# Minibinder changes against a bacterial LuxR family transcriptional regulator

The target was a bacterial LuxR family transcriptional regulator, possibly a single domain of it.

Target sequence: MEIRVLIYEDNKMVRDAMQIILNGSAGYCCCGAYADGNHWERDLNGIKPDVVLMDIELPGINGVELTRRIRERFPEVKVLIQTVFNDSDKIFRAICAGASGYLLKTDPPQKYLEAINEVYNGGAPMSSSVASKVLRFFTHHNVILVSPDGINYHLSEREKYILHLMIEGHDFKSIAALAYISYETVRSHVKQIYKKLHVAGRTEAIMKAIQQGLS

Starting binder sequence: SEEEEAVEEEMAETEAKLNPVNREILRQFAGGYRFLMKNKHKFSPEEVQEVHQKMREIMKYLLENQ

Here is the predicted structure of the unmutated complex.
Amino acid sequence: MEIRVLIYEDNKMVRDAMQIILNGSAGYCCCGAYADGNHWERDLNGIKPDVVLMDIELPGINGVELTRRIRERFPEVKVLIQTVFNDSDKIFRAICAGASGYLLKTDPPQKYLEAINEVYNGGAPMSSSVASKVLRFFTHHNVILVSPDGINYHLSEREKYILHLMIEGHDFKSIAALAYISYETVRSHVKQIYKKLHVAGRTEAIMKAIQQGLS
Amino acid sequence: SEEEEAVEEEMAETEAKLNPVNREILRQFAGGYRFLMKNKHKFSPEEVQEVHQKMREIMKYLLENQ
Repeated sequence: MEIRVLIYEDNKMVRDAMQIILNGSAGYCCCGAYADGNHWERDLNGIKPDVVLMDIELPGINGVELTRRIRERFPEVKVLIQTVFNDSDKIFRAICAGASGYLLKTDPPQKYLEAINEVYNGGAPMSSSVASKVLRFFTHHNVILVSPDGINYHLSEREKYILHLMIEGHDFKSIAALAYISYETVRSHVKQIYKKLHVAGRTEAIMKAIQQGLS
Repeated sequence: SEEEEAVEEEMAETEAKLNPVNREILRQFAGGYRFLMKNKHKFSPEEVQEVHQKMREIMKYLLENQ
């Protein structure tokens, strides 16, 4: 019995290397390898993998959102995230979106095979150093960007910063000064924030952000 | 464990009382909670207790703010 692995990885050299490792290892096969997940539903319906090896930094639909979609639509499919070291906020969000485990792109091939087997059997592979970071984010940080079914907030980093300043009580003139942008640019960002949060104004935006742990 | 089972039962009860937006937020925190519990051997007993407490605080917050 082979564990069937589908790969989403935009770097061709990495993607090709992973295919070789999987297909050269007894008990594993690569059943698909794609540069992005823009056709994820077609891919998964057609292939029906056991495990998706997911680059967190994908072009198009990003890896956190793609994890959420896959886990919602195909809950039997395990998602194993891979990334570079520096993106701990995205790691936590991917776990909350339903990721089954986590690896660094620098981890050796044997670690990848062990992790794939572990998630296939219901485990949750993660190094102790990453585990400590995830625990800290969970216990000491309540900002999690939520993508409800069919509703996606998708706040940019700039929009999150502006929303944070609004929650602290700054007016748009102060926000412009603190963020080193024009008043008109602040108004444009705020319009996008209201649109993305599905609110009509400042009070509603702040209340929704606080209620949903966006601050 | 007994406490883990209690928290899971509380999550199920809480989910039934939440509006759709807060239910989705609970689902995501529950995902984080369960992932941490699968890795609890990597944490001290005090750290595991903090995870339980935080999950309960999240549930209370979501119930009070809908």

All structures and binding effects described here were computed, and however plausible they seem, none was measured.

## Helices 2 and 3 around target F138

The first candidate changed binder F29→Y and came out ahead of the starting design in the prediction. Position 29, on helix 2, lay against target F138 with either ring. Tyrosine adds a hydroxyl, which may suit a partly exposed site, but the unchanged contact did not explain the gain. This candidate became the reference, the design on which further changes were made and against which they were compared.

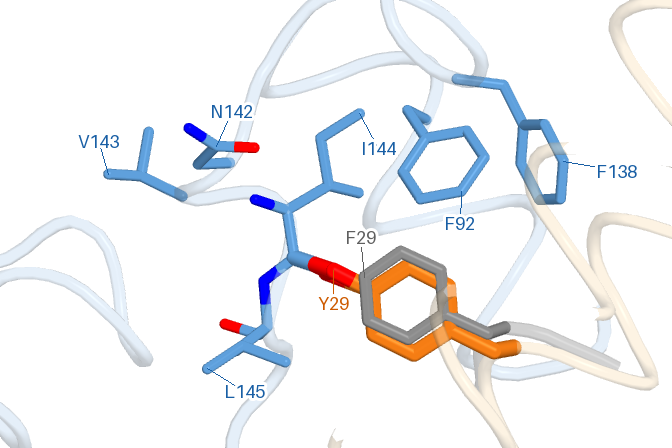
Binder F29→Y near target F138, V143 and I144, with the old side chain in gray, the new one in orange and target residues in blue. These views use one predicted model apiece and draw its polar contacts as dashes; the discussion ignores those that don't recur across predictions.

With K54→Y on binder helix 3, predicted binding was greatly reduced. Lysine had rested against target F138 and T139, and tyrosine met the same residues, so no lost contact accounted for the drop. A rigid ring may have fitted less well than a flexible, charged chain. K54 was kept.

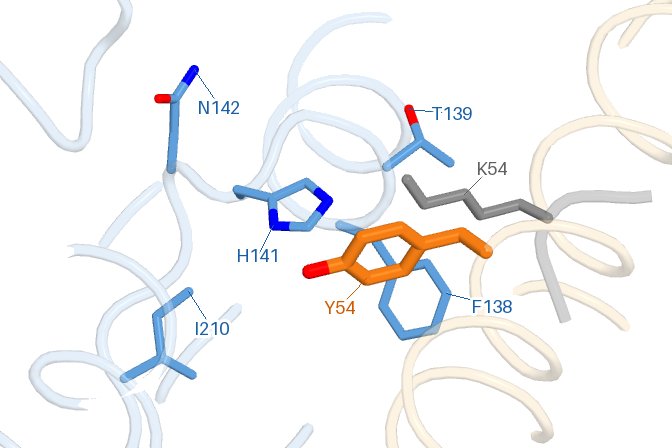
Binder K54→Y beside target F138, T139 and H141.

## The middle of helix 2

The next candidate combined L36→F and K42→G in the binder and was expected to be a weaker binder than the reference. Phenylalanine occupied the same hydrophobic patch as leucine, formed by target V134, L135 and F138. Glycine gave up the hydrogen bond from K42 to the backbone of target M126 and made no lasting contact of its own.

The binder also shifted, bringing its I25 to target P148, its Y29 to target V146 and its E50 to target T139. Extra bulk at 36, the missing bond or glycine's flexibility could each have contributed. Neither change was carried forward.

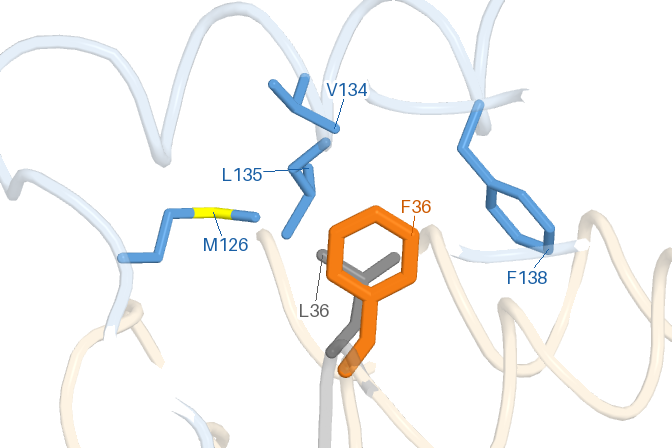
Binder L36→F among target M126, V134, L135 and F138.

Binder L36→V was predicted to weaken binding severely. Leucine had reached target V134, L135 and F138, whereas with valine the binder could not be placed reliably on the target at all. Valine is still hydrophobic, but it is shorter, branches next to the backbone and favors helices less. It may have left the patch underfilled or unsettled the helix. L36 stayed.

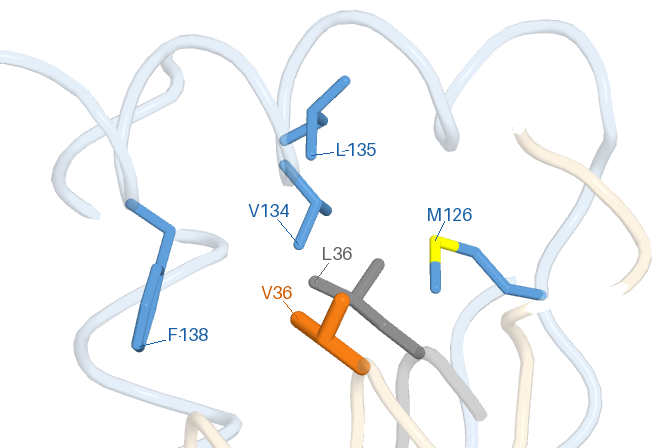
Binder L36→V with target M126, V134, L135 and F138.

Predicted binding was improved by G32→V, one helical turn earlier in the binder. Glycine, having no side chain, had only grazed target F92, I95, C96 and F138. Valine sat firmly against F92, I95 and F138, probably filling a hydrophobic space that had been left empty.

Helix 3 gained contacts too: binder M55 and I58 lay against target F138, and binder K54 formed a hydrogen bond to the backbone of target H141. The candidate, carrying Y29 and V32, became the reference.

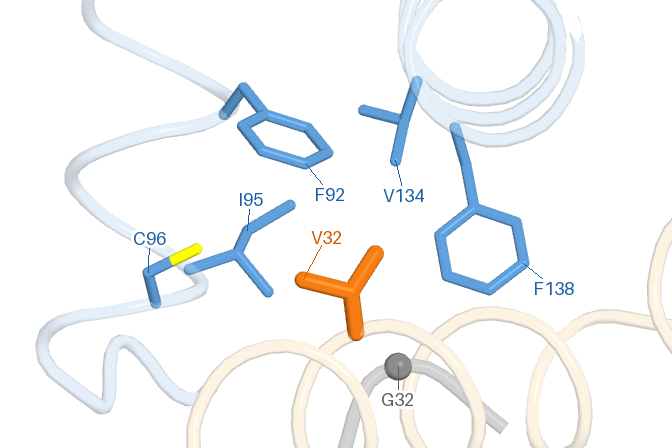
Binder G32→V among target F92, I95, C96, V134 and F138.

## Helix 3, the loop before it and the start of helix 2

A candidate with binder changes E24→L and V51→Y came out far behind in the prediction. E24, early in helix 2, had only brushed target L145, while V51 on helix 3 had been seated against target L135 and F138. The candidate had no dependable modelled position, so its new contacts could not be read. A large ring at the closely fitted position 51 was the likelier cause, though this pair alone could not show that. Both changes were dropped.

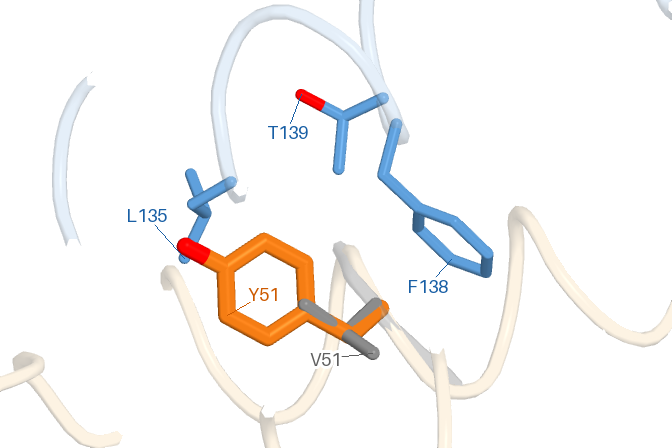
Binder V51→Y near target L135, F138 and T139, with the variant laid onto the earlier design's pose.

Binder K54→T was predicted to weaken binding. Threonine still met target F138 and T139, but the shorter side chain did not reproduce lysine's hydrogen bond to the backbone of target H141. Binder Y29 also lost its contact with target I144, including a hydrogen bond to that residue's backbone. Lysine's reach and polar tip may both have mattered, and the reference was retained.

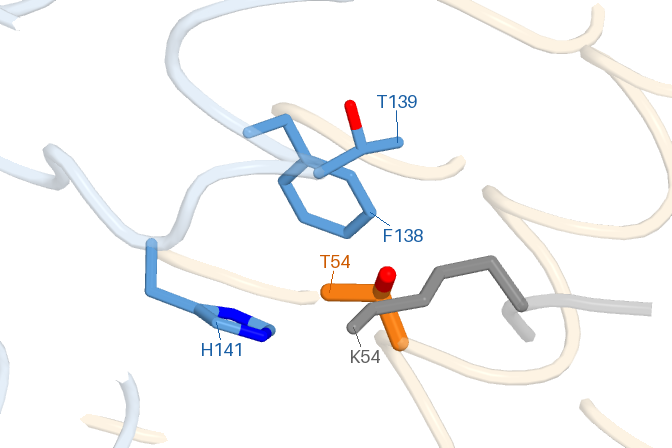
Binder K54→T next to target F138, T139 and H141.

K54→P, at the same binder position, gave a candidate expected to be a much weaker binder. Contact with target F138 and T139 persisted, but the bond to H141 was gone. Binder Q28 also parted from target V146, and binder I58 from target V143. Proline lacks the backbone NH needed in the middle of a helix, so it probably distorted helix 3 as well. K54 remained.

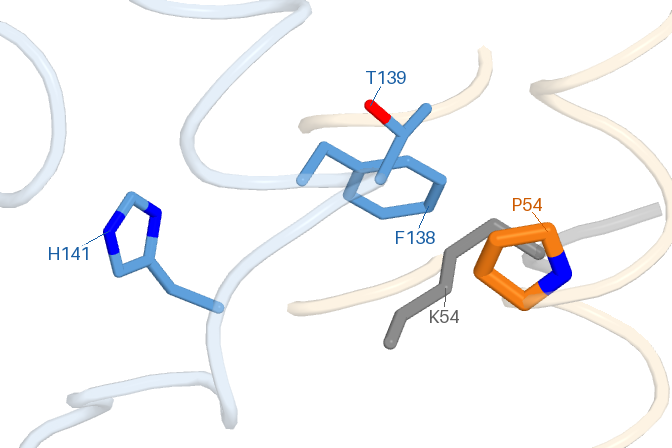
Binder K54→P next to target F138, T139 and H141.

Changing binder F43→L reduced predicted binding. From the loop between helices 2 and 3, phenylalanine had covered target A131 and L135. Leucine made only a glancing contact with L135, and binder V51 lost its own contact with that residue. The broad ring seemed to complete a hydrophobic cluster around L135 that a smaller side chain could not sustain, and F43 was kept.

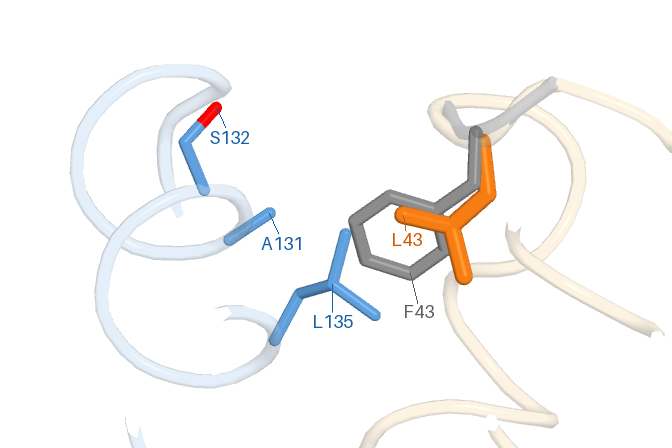
Binder F43→L near target A131, S132 and L135.

Predicted binding was essentially unchanged by E50→L on binder helix 3. Glutamate had only skimmed target T139 and H140, and leucine likewise skimmed T139. Elsewhere, binder Y29 gained a hydrogen bond to the backbone of target N142, without evident benefit. Position 50 probably lay too far out on the rim for a hydrophobic side chain to bury much surface. The reference kept E50.

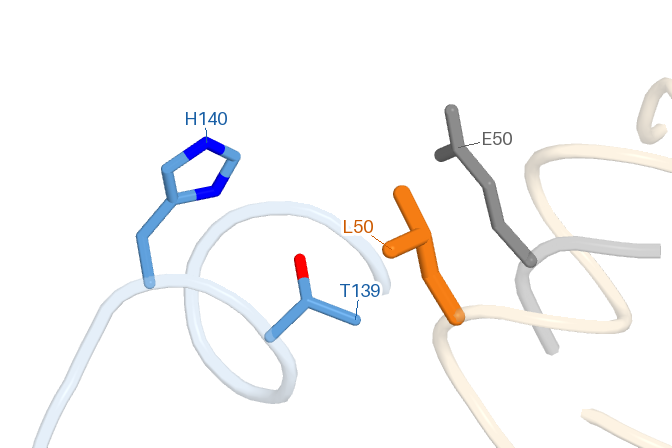
Binder E50→L beside target T139 and H140.

## The surfaces around target M126 and L135

The candidate with binder F35→I came out ahead in the prediction. On helix 2, phenylalanine had touched target I95, S100, G101, A124 and M126. Isoleucine kept all of these except G101. A more compact hydrophobic side chain may have fitted this surface more easily, although the contacts alone did not reveal why. I35 joined Y29 and V32 in the new reference.

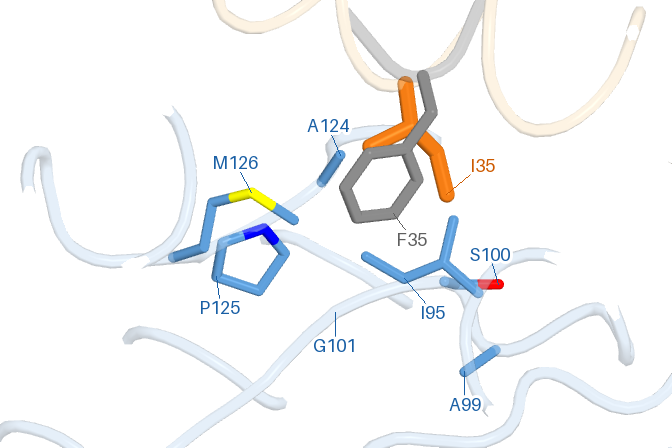
Binder F35→I among target I95, S100, G101, A124 and M126.

Binder V51→Y, this time on its own, was predicted to weaken binding sharply. Valine had nestled against target L135 and F138. In the candidate the binder moved, and tyrosine instead touched target M13 and hydrogen-bonded to target D16. Binder Y29 lost its bond to the backbone of target I144, binder I35 left target S100, and binder I58 left target V143.

The ring apparently did not fit where valine had been, and its new contacts did not compensate. This suggested that V51→Y could have been enough to explain the earlier result with E24→L. V51 was retained.

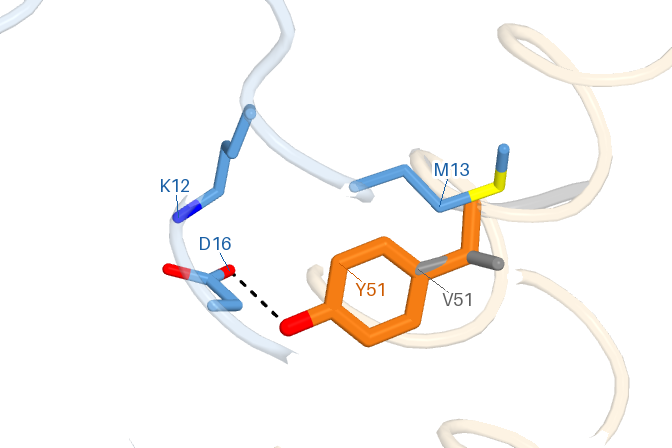
Binder V51→Y near target K12, M13 and D16, with the old binder laid onto the new pose.

## Along the binding face of helix 2

Together, binder Y29→R and V32→L came out behind the reference in the prediction. Tyrosine had lain against target F138 and V143 and hydrogen-bonded to the backbone of target I144. Arginine left F138 but ran along V143 and I144, bonding to the backbone of both. Leucine at 32 met the same target residues as valine did in this reference: F92, I95, C96 and F138.

On helix 3, binder K54 lost its bond to target H141, and binder Y61 lost contact with target V143. Either the charge at 29 or the added bulk at 32 could have been responsible. The extra hydrogen bonding did not yield a net gain, and neither change was kept.

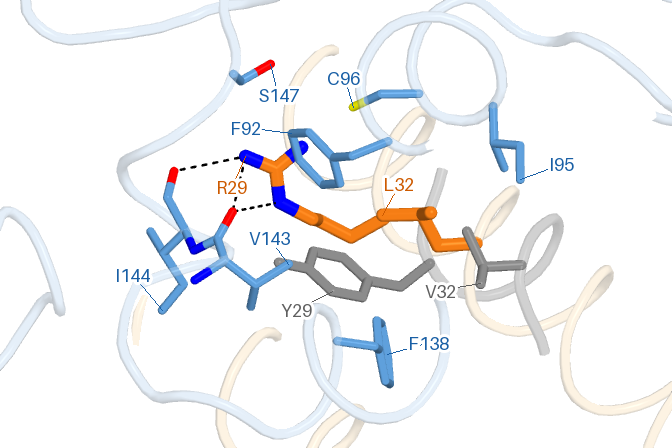
Binder Y29→R and V32→L with target F92, I95, C96, F138, V143 and I144.

The candidate pairing binder E24→P with Y29→L was expected to be a stronger binder. E24 had held no persistent contact in the reference, and proline lightly touched target P148. Leucine at 29 gave up tyrosine's contact with target F138 and its hydrogen bond to I144, resting instead against target V143 and I144. Binder Y61 switched from V143 to I144.

Leucine plausibly suited these aliphatic neighbors. Proline is also more easily tolerated near the start of a helix, as here, than in the middle. Neither change was tried alone, so the gain could only be assigned to the pair. Both were carried into the new reference, alongside V32 and I35.

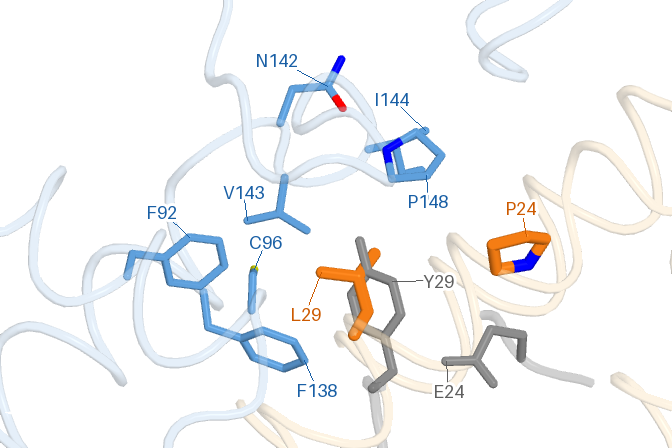
Binder Y29→L and E24→P with target F138, V143, I144 and P148.

With binder L36→R, predicted binding was drastically reduced. Leucine had been lodged against target V134, L135 and F138, and the arginine candidate found no trustworthy placement. Burying a long, charged side chain in that nonpolar patch would probably be costly. Taken with the valine result, this suggested that the site depended on both hydrophobicity and shape. L36 was left in place.

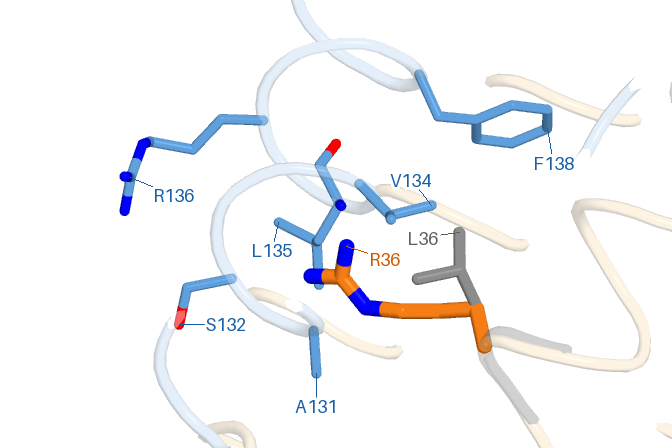
Binder L36→R near target V134, L135, R136 and F138, with the variant laid onto the earlier design's pose.

Binder K42→L produced a candidate expected to be a weaker binder. Lysine had touched target S128 and hydrogen-bonded to the backbone of target M126. Leucine preserved the S128 contact, but its side chain cannot donate a hydrogen bond. Glycine had lost the same bond in the earlier pair with L36→F, consistent with a useful polar contact here. K42 stayed.

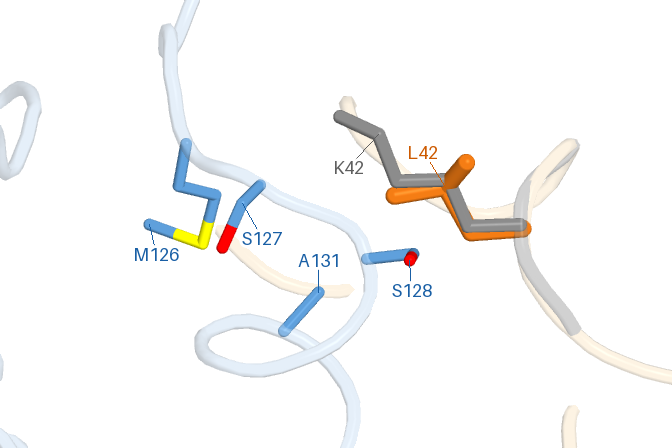
Binder K42→L beside target M126, S127, S128 and A131.

Binder V32→M came out behind in the prediction. Methionine kept valine's contacts with target F92, I95, C96 and F138 and extended to target V134, while binder I35 lost touch with target S100. The longer chain may have overfilled the space and nudged helix 2. Alongside the results for glycine and, less directly, leucine, this pointed to a pocket of about valine's size. V32 was kept.

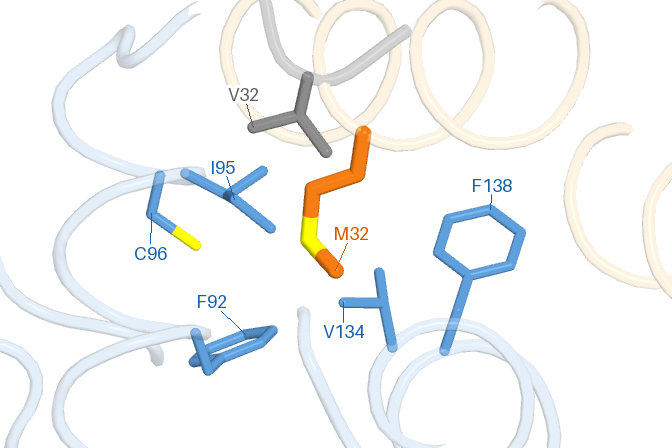
Binder V32→M among target F92, I95, C96, V134 and F138.

## What this target wants from a binder

The best design overall carried E24→P, F29→L, G32→V and F35→I. It was expected to be a much stronger binder than the starting design, and its interface was modelled with confidence.

Final binder sequence: SEEEEAVEEEMAETEAKLNPVNRPILRQLAGVYRILMKNKHKFSPEEVQEVHQKMREIMKYLLENQ

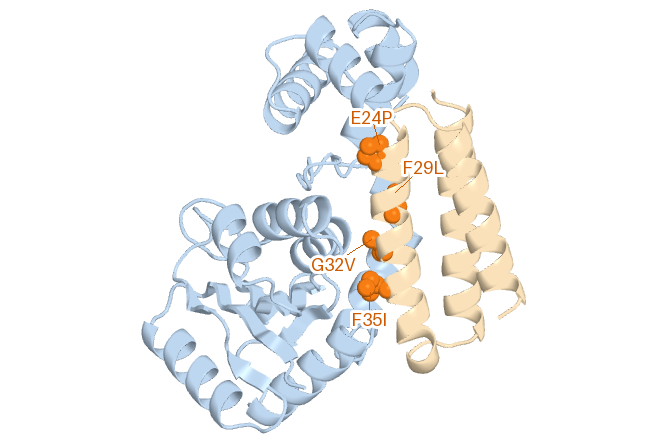
The final complex, with the target in pale blue, the binder in pale orange and the side chains that differ from the start as orange spheres.

The predictions favored a closely fitted hydrophobic face on binder helix 2. That meant a compact valine at 32 against target F92, I95, C96 and F138, isoleucine at 35 against target I95, A124 and M126, and leucine at 36 against target V134, L135 and F138. Leucine at 29, against target V143 and I144, was favored in combination with proline at 24. The binder's loop and helix 3 completed the surface, with the F43 ring over target A131 and L135 and a small V51 against target L135 and F138.

Around this core, the predictions favored long polar side chains that could reach the target's backbone, namely binder K42 to target M126 and binder K54 to target H141. Binder Q28, K38 and N39 also bonded to the backbone, at target P148, G122 and A124 respectively, and binder M55 and I58 lay against target F138, but none of these positions was varied.

The predictions argued most strongly against valine or arginine at binder position 36, a bulky ring at 51, and tyrosine or proline at 54. They also disfavored glycine or methionine at 32, leucine at 42 or 43, and threonine at 54, while leucine on the rim at 50 offered nothing. Overall, they favored side chains matched in size and chemistry to each site over ones that simply added contacts.